Recognition of a single-stranded DNA-binding protein by a helical minibinder

The surface covered by the binder is assembled from a short helical stretch, the strands beside it and several loops. Proline, alanine and glycine give the helical part a low, largely nonpolar face, bordered by the positive charges of lysine and arginine. This surface belongs to a single-stranded DNA-binding protein from Hyphomicrobiales, and its designed partner is a helical minibinder of 88 residues. Every structure and every effect on binding described here is predicted by computation rather than measured.

Target sequence: MNYDHDYIPEIFTGIYLNDQLTASGTKEILLQIGSLALQTFNDAKSPQWVASFGAGIPKLRIKPAIGGPLRQAFGPDSKNWIGKRIALSVEPIEWEDQTTHEMKSGFAIKARPVADDEEASVQSLPNVTLDDDIPF

Starting binder sequence: SEVDIDELWEVFDEMLDYFMDKDEEAYNILLKFAIAMDAGNDEKFLDKFKQKITPFLEYLERLIKENGEYSERLKELAKKLKELLEKA

Folding the sequences together gives this model.
Amino acid sequence: MNYDHDYIPEIFTGIYLNDQLTASGTKEILLQIGSLALQTFNDAKSPQWVASFGAGIPKLRIKPAIGGPLRQAFGPDSKNWIGKRIALSVEPIEWEDQTTHEMKSGFAIKARPVADDEEASVQSLPNVTLDDDIPF
Amino acid sequence: SEVDIDELWEVFDEMLDYFMDKDEEAYNILLKFAIAMDAGNDEKFLDKFKQKITPFLEYLERLIKENGEYSERLKELAKKLKELLEKA
């Protein structure tokens, strides 16, 4: 018995994706966008785009960190995203809670658009380009 | 005071779209903030986030003053971002 497949979340979280990447020993998971649909969420007043990849794979909520790169690569019309491939990864973010003095952390989901002629091999693009301090 | 997160996300989407073919450095800075915002969403994180983004907002205001016609959309977005962050 390898894993409990009955407990796959409906929507990707950073924690779930980090656990999957850690368990597989990979830095990215390559997925093909099968469909896009609007869905409502309790933490937002407006519907949000959600990408689906296939049975047994969580869906992906298209927040700005994901939507920006996809629009840049695939264009603003989400119908053109269907069939395109993306590589999902995580970015750990840490900060100190000054009230409790506890280190807090979170995982952001990142999506890298993948060219059609890129054979499943995830390129060695810098994965840490956005950990730098803001230039001010 | 509770920040409307989807309004904040919408402003970020619009700013990313504005800069994607105009200013790669500004785009990448905004993307870094969007990534950080996705990872953290409690009140203490938003206070820290507000501190970190303030210098970038000041940079935007200088850019708007210096560049004329391209700044009207950017001015409205920067104003909206400031208003949303003040609610946090």

Each trial makes its substitutions in the best design so far and is judged against that design.

Trial 1. The substitutions D13Q and K44L are computed to be strongly unfavorable. In the binder's first helix, D13 rests against target P64 and forms a salt bridge and a hydrogen bond with target R71, whereas the neutral glutamine only grazes them. In the third helix, position 44 exchanges a marginal contact with target D97 for one with W95. The lost charge pair is a plausible cause, although the leucine may contribute.

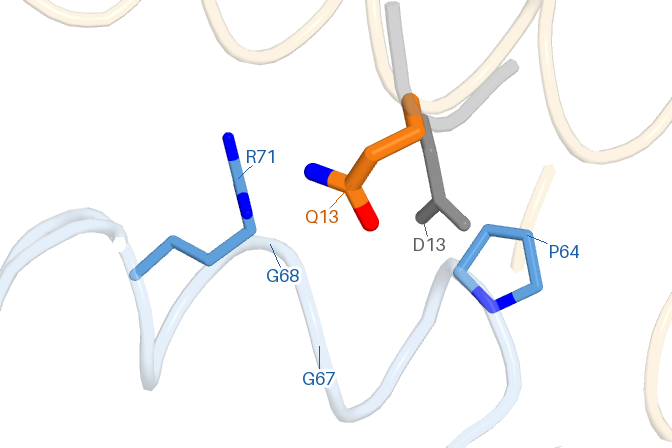
Binder substitution D13Q beside target P64, G67, G68 and R71, with the old side chain in gray, the new one in orange and target residues in blue. Each close-up shows one of several predicted models, with close polar atoms joined by dashes; the text counts only contacts that most of the models share.

Trial 2. For F45H with F56Y, the computed effect is highly unfavorable. Neither phenylalanine, both in the binder's third helix, has a steady contact with the target, yet the variant cannot be placed on it with confidence. Direct contacts do not explain this. The more polar rings may disturb the binder's own packing.

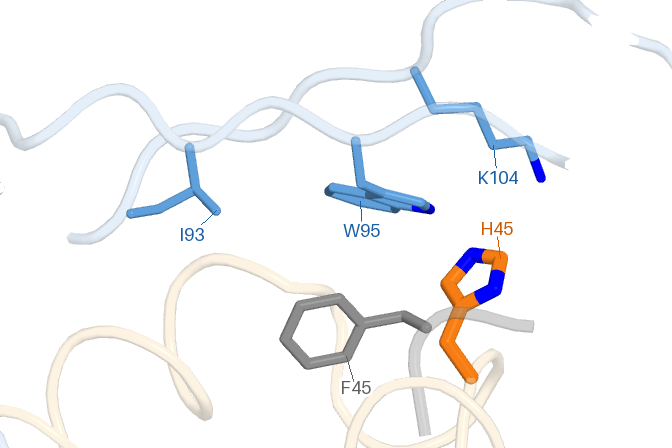
F45H, with the variant laid onto the earlier design's pose, near target I93, W95 and K104.

Trial 3. Combining D38T with F45M is also computed to be very unfavorable. D38, in the binder's second helix, lies against target K63, while binder F45 has no lasting partner on the target. No reliable arrangement emerges for the variant. Threonine removes a negative charge near a lysine and is poorly suited to helices, but its effect cannot be separated from that of losing the ring at position 45.

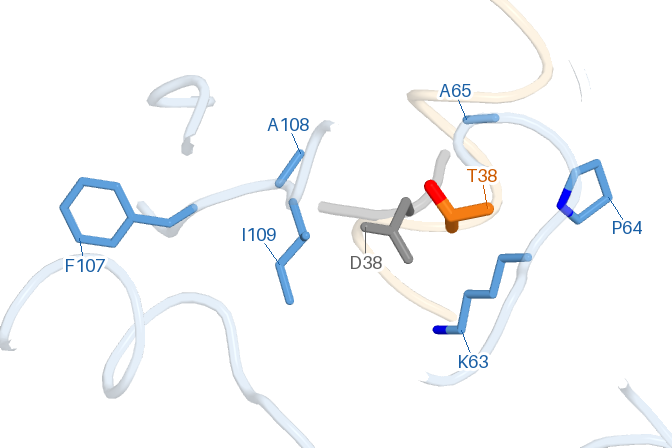
D38T among target K63, P64, A65, F107, A108 and I109.

Trial 4. L31Y and A39I give a computed result that is unfavorable by a wide margin. Both lie in the second helix, where binder L31 meets target A65 and P69, and binder A39 fits against I93 and A108 on the target's strands. With both side chains enlarged, the binder's position becomes uncertain, which suggests that at least one site has little spare room.

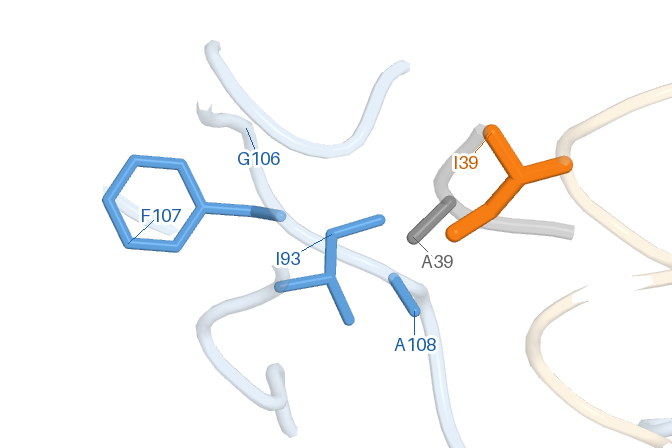
A39I beside target I93, G106, F107 and A108.

Trial 5. The pair I29V and A34G is computed to be sharply unfavorable. In the second helix, binder I29 only brushes target I134, but the methyl group of binder A34 sits on target P64 and A65. The variant has no dependable binding geometry. Glycine both removes that methyl group and makes a helix more flexible, so it is the likelier cause, though it is not tested alone.

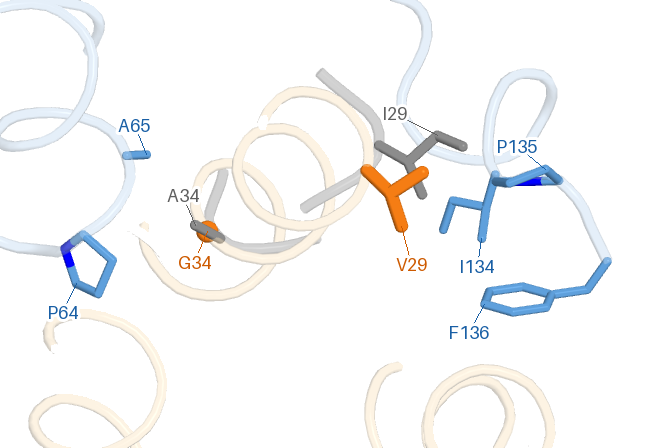
A34G and I29V with target P64, A65, I134, P135 and F136.

Trial 6. With D4E and L31A, the prediction is strongly unfavorable. Binder D4, in a loop before the first helix, forms a salt bridge with target K45, and binder L31 covers target A65 and P69. The new contacts cannot be assigned with confidence. Since glutamate keeps the charge while alanine gives up most of the leucine's nonpolar surface, suspicion falls on position 31. Together with trial 4, this hints that the site suits a medium-sized aliphatic side chain.

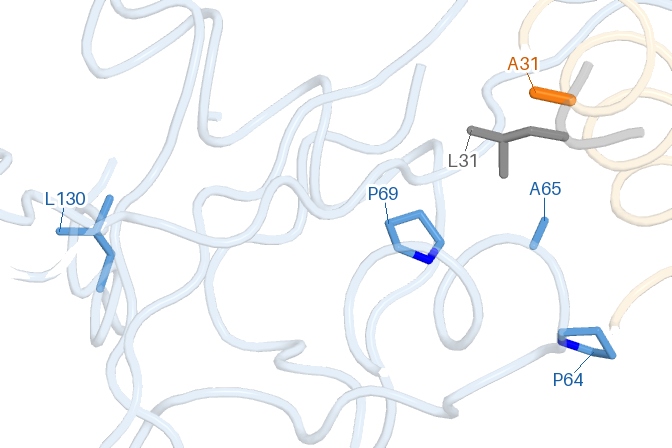
L31A near target P64, A65, P69 and L130.

Trial 7. F33Y together with A34I is computed to be roughly neutral, and neither is kept. In the second helix, binder position 33 loses its contact with target I134, while I34 occupies the alanine's place on target P64 and A65. Binder D13 loses its hydrogen bond to target R71, and binder D17 and M20 no longer lie against that arginine. Position 34 appears able to accommodate a larger nonpolar group.

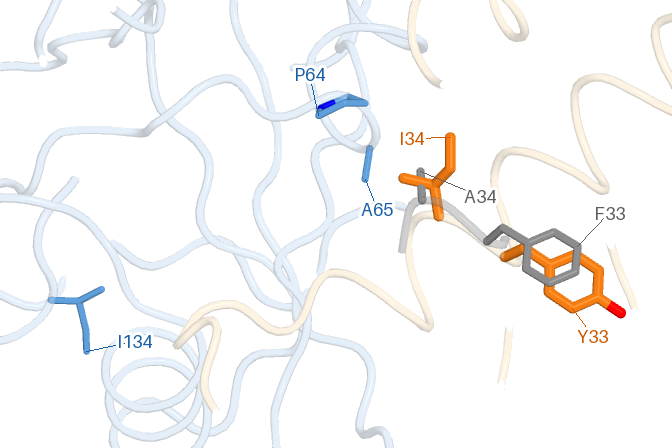
A34I and F33Y with target P64, A65 and I134.

Trial 8. A large unfavorable effect is computed for L16T with K52Q. L16 is among the first-helix residues gathered around target P64, whereas K52, in the binder's third helix, scarcely reaches target F136. The variant finds no well-defined position. A shorter, more polar threonine would probably cover the proline ring less well, though a role for K52Q is not excluded.

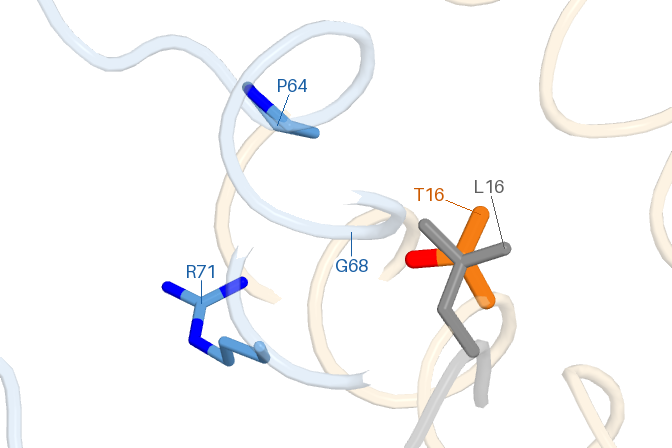
L16T beside target P64, G68 and R71.

Trial 9. D4E and F33L leave predicted binding essentially unchanged, so the starting design remains the best so far. Binder E4 still touches target K45 but lacks the salt bridge, and binder L33 does not keep the phenylalanine's contact with target I134. Neither interaction seems essential. The tolerance of D4E here also strengthens the case against L31A in trial 6.

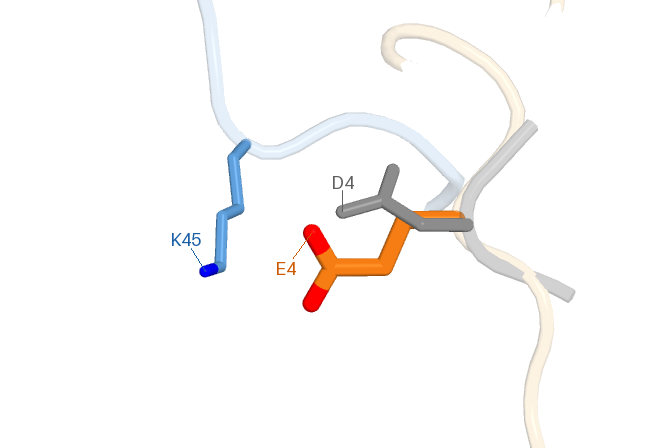
D4E next to target K45.

Trial 10. The combination of F33I and A39L is computed to be highly unfavorable. Originally binder F33 touches target I134 and binder A39 lies against target I93 and A108; afterward the complex is too uncertain to describe. Position 33 has already tolerated two replacements, while both variants that enlarge position 39 fare badly. Crowding against the target's strands is a reasonable inference.

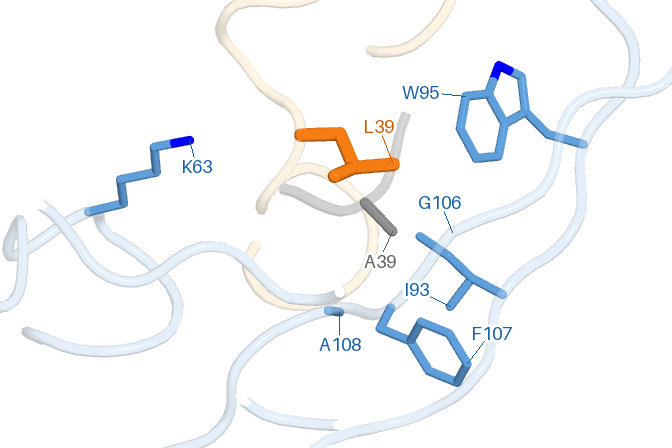
A39L among target K63, I93, W95, G106, F107 and A108.

Trial 11. W9Y paired with K32F comes out as very unfavorable in the computation. In the first helix, binder W9 spans target Q48, R61, K63 and P64. In the second, binder K32 touches target D132 and I134 and hydrogen-bonds to the backbone of D132. The variant yields no trustworthy placement. Tyrosine offers less surface than tryptophan, and a phenylalanine side chain cannot donate the hydrogen bond, so either loss could matter.

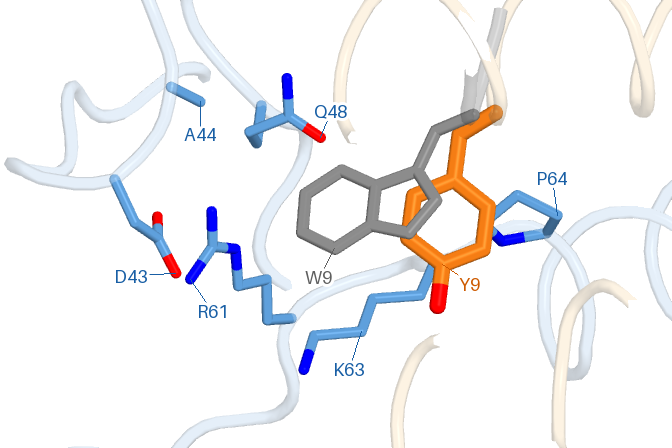
W9Y, with the variant laid onto the earlier design's pose, near target Q48, R61, K63 and P64.

Trial 12. A34I with K44D is computed to be favorable, and the variant becomes the best design so far. Binder I34 retains the contact with target P64 and A65. Where binder K44 merely skimmed target D97, the aspartate lies against target W95 and forms a salt bridge with target K104. The binder shifts, bringing its A36 onto target I93, its Q51 onto target E96 and its K52 into a hydrogen bond with the backbone of target E94. In exchange, binder W9 leaves target Q48 and R61, and binder D6 loses its bond to the backbone of target S46. The neutral result of trial 7 points toward the charge reversal as the source of the gain, but A34I had another partner there, and the two substitutions may cooperate.

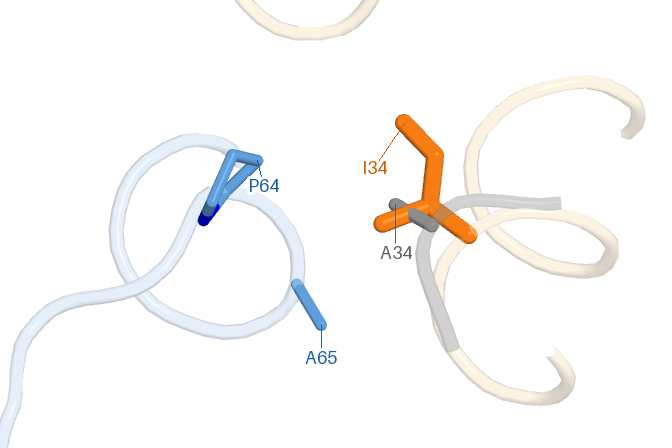
A34I against target P64 and A65.

Trial 13. Adding Y27F and K48V has a favorable computed effect, and both are carried forward. In the second helix, binder F27 gives up the tyrosine's hydrogen bond to the backbone of target G68 and instead rests on that glycine, while still touching target Q72. In the third, binder V48 contacts target W95 as the lysine did. Binder D6 regains its bond to the backbone of target S46 and binder W9 meets target Q48 and K63, although binder A39 loses packing against target F107. Nonpolar groups may better suit the exposed glycine and the tryptophan ring, but the credit cannot be divided.

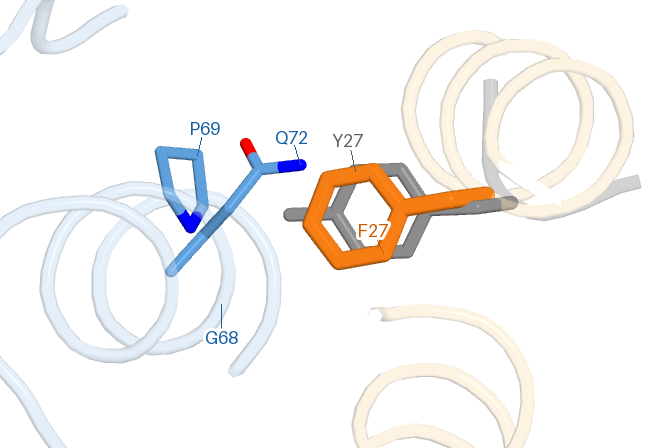
Y27F beside target G68, P69 and Q72.

Trial 14. D17R and Q51S are computed to be unfavorable. The salt bridge from binder D17 to target R71 gives way to two arginines in contact, presumably a repulsive pairing. Binder Q51 touches target E96 and hydrogen-bonds to its backbone, whereas the shorter serine hardly reaches it. New contacts elsewhere, including a salt bridge from binder D38 to target K63, apparently fail to compensate, and the D6 and W9 contacts that the binder gained in trial 13 disappear.

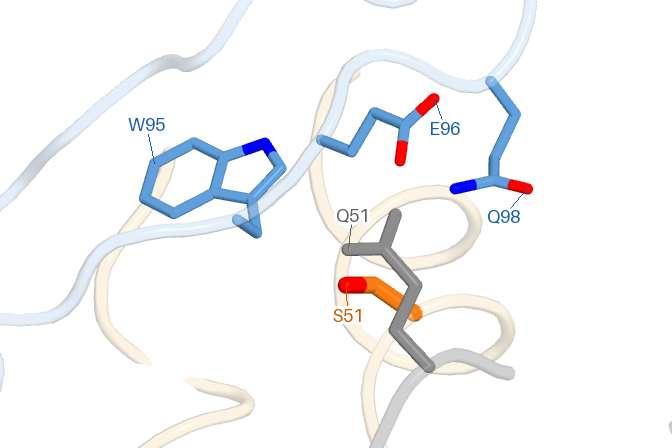
Q51S near target W95, E96 and Q98.

Trial 15. For G40F with D44E, the predicted change is strongly unfavorable. The local contacts do not account for it: F40, in the loop after the binder's second helix, meets target W95 more fully than glycine did, and binder E44 keeps both target W95 and the salt bridge to target K104. The losses occur elsewhere. Binder F27 leaves target G68, and binder A39 and K52 lose hydrogen bonds to the backbones of target F107 and E94, respectively. The added bulk may unseat the binder.

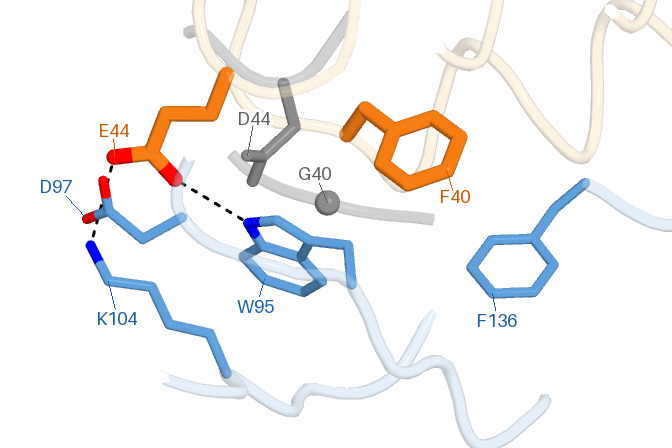
D44E and G40F, with the old binder laid onto the new pose, near target W95, D97, K104 and F136.

Trial 16. G40F, now accompanied by N41D, is computed to be unfavorable. The new ring reaches target I93, W95 and F136, while binder position 41 has no steady partner in either form. Binder D38 gains a salt bridge to target K63, but binder W9 loses target Q48 and K63, and binder F12 loses target P64. Both F40 variants thus gain contact locally and lose it at a distance, suggesting that this loop benefits from glycine's small size or flexibility.

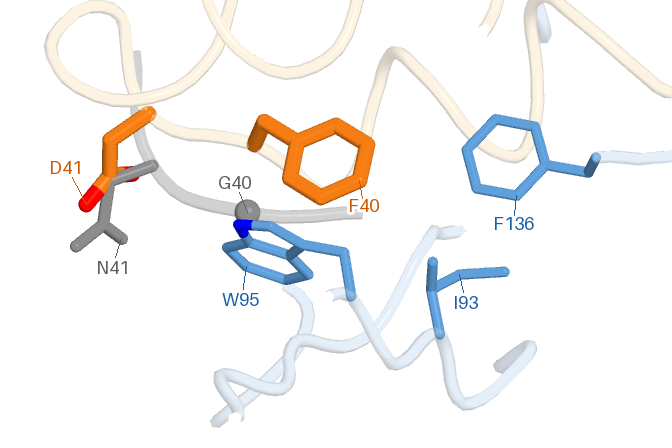
G40F and N41D with target I93, W95 and F136.

Trial 17. The computed effect of D6S with F27D is unfavorable. In the first helix, binder D6 hydrogen-bonds to the backbones of target K45 and S46, and serine keeps only the latter bond. Aspartate at binder position 27 abandons the ring's contacts with target G68 and Q72. The salt bridge from binder D4 to target K45 and the contact of binder M20 with target R71 also vanish. Weaker loop recognition and lost aromatic cover may both contribute, despite new packing on target R61 and E91.

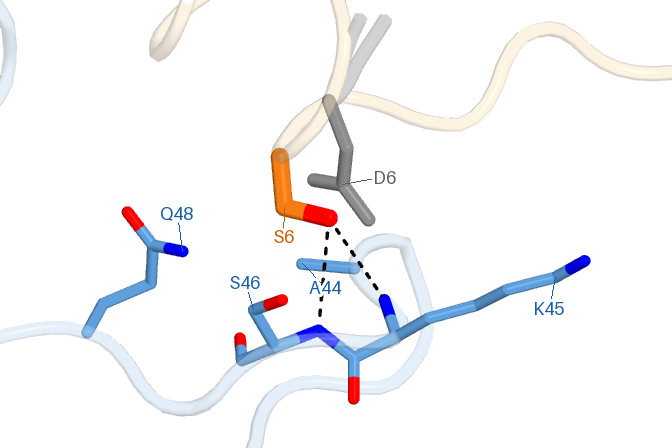
D6S beside target A44, K45, S46 and Q48.

The best design overall is that of trial 13, which carries Y27F, A34I, K44D and K48V. It is computed to be favorable relative to the start, and its interface is predicted with confidence.

Final binder sequence: SEVDIDELWEVFDEMLDYFMDKDEEAFNILLKFIIAMDAGNDEDFLDVFKQKITPFLEYLERLIKENGEYSERLKELAKKLKELLEKA

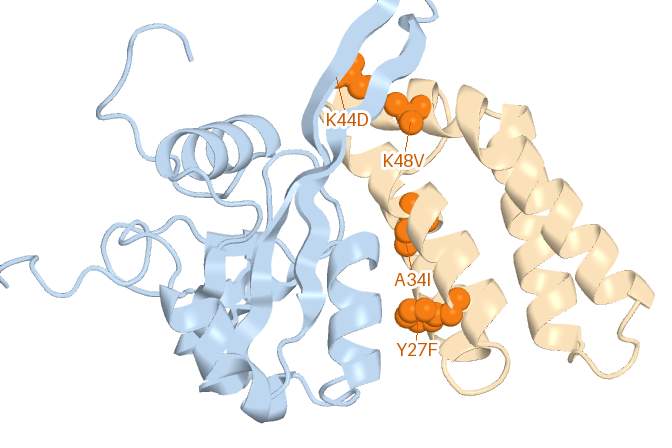
The final complex, with the target in pale blue, the binder in pale orange and the side chains that differ from the start as orange spheres.

The predictions favor a binder that covers the target's helical face, from P64 to Q72, with nonpolar side chains. Binder W9, F12, L16 and I34 surround target P64, while a leucine at position 31 and an aromatic ring at 27 extend that cover. Against the target's strands, the preferred design has a small alanine at 39, glycine at 40 and valine at 48, the last lying on target W95.

Around these patches, the predictions favor acidic binder residues facing positive charges: D13 and D17 at target R71, and D44 at target K104. Binder D6, Q51 and K52 add hydrogen bonds to the target's backbone, while binder positions 4 and 33 tolerate some change. Because the substitutions come in pairs, preferences at single positions remain inferences. Within that limit, the predictions argue against bulk at binder positions 39 and 40, shrinking the side chains at 16, 31 or 34, removing the acids that face target R71, and replacing binder F45, even though it makes no steady contact with the target.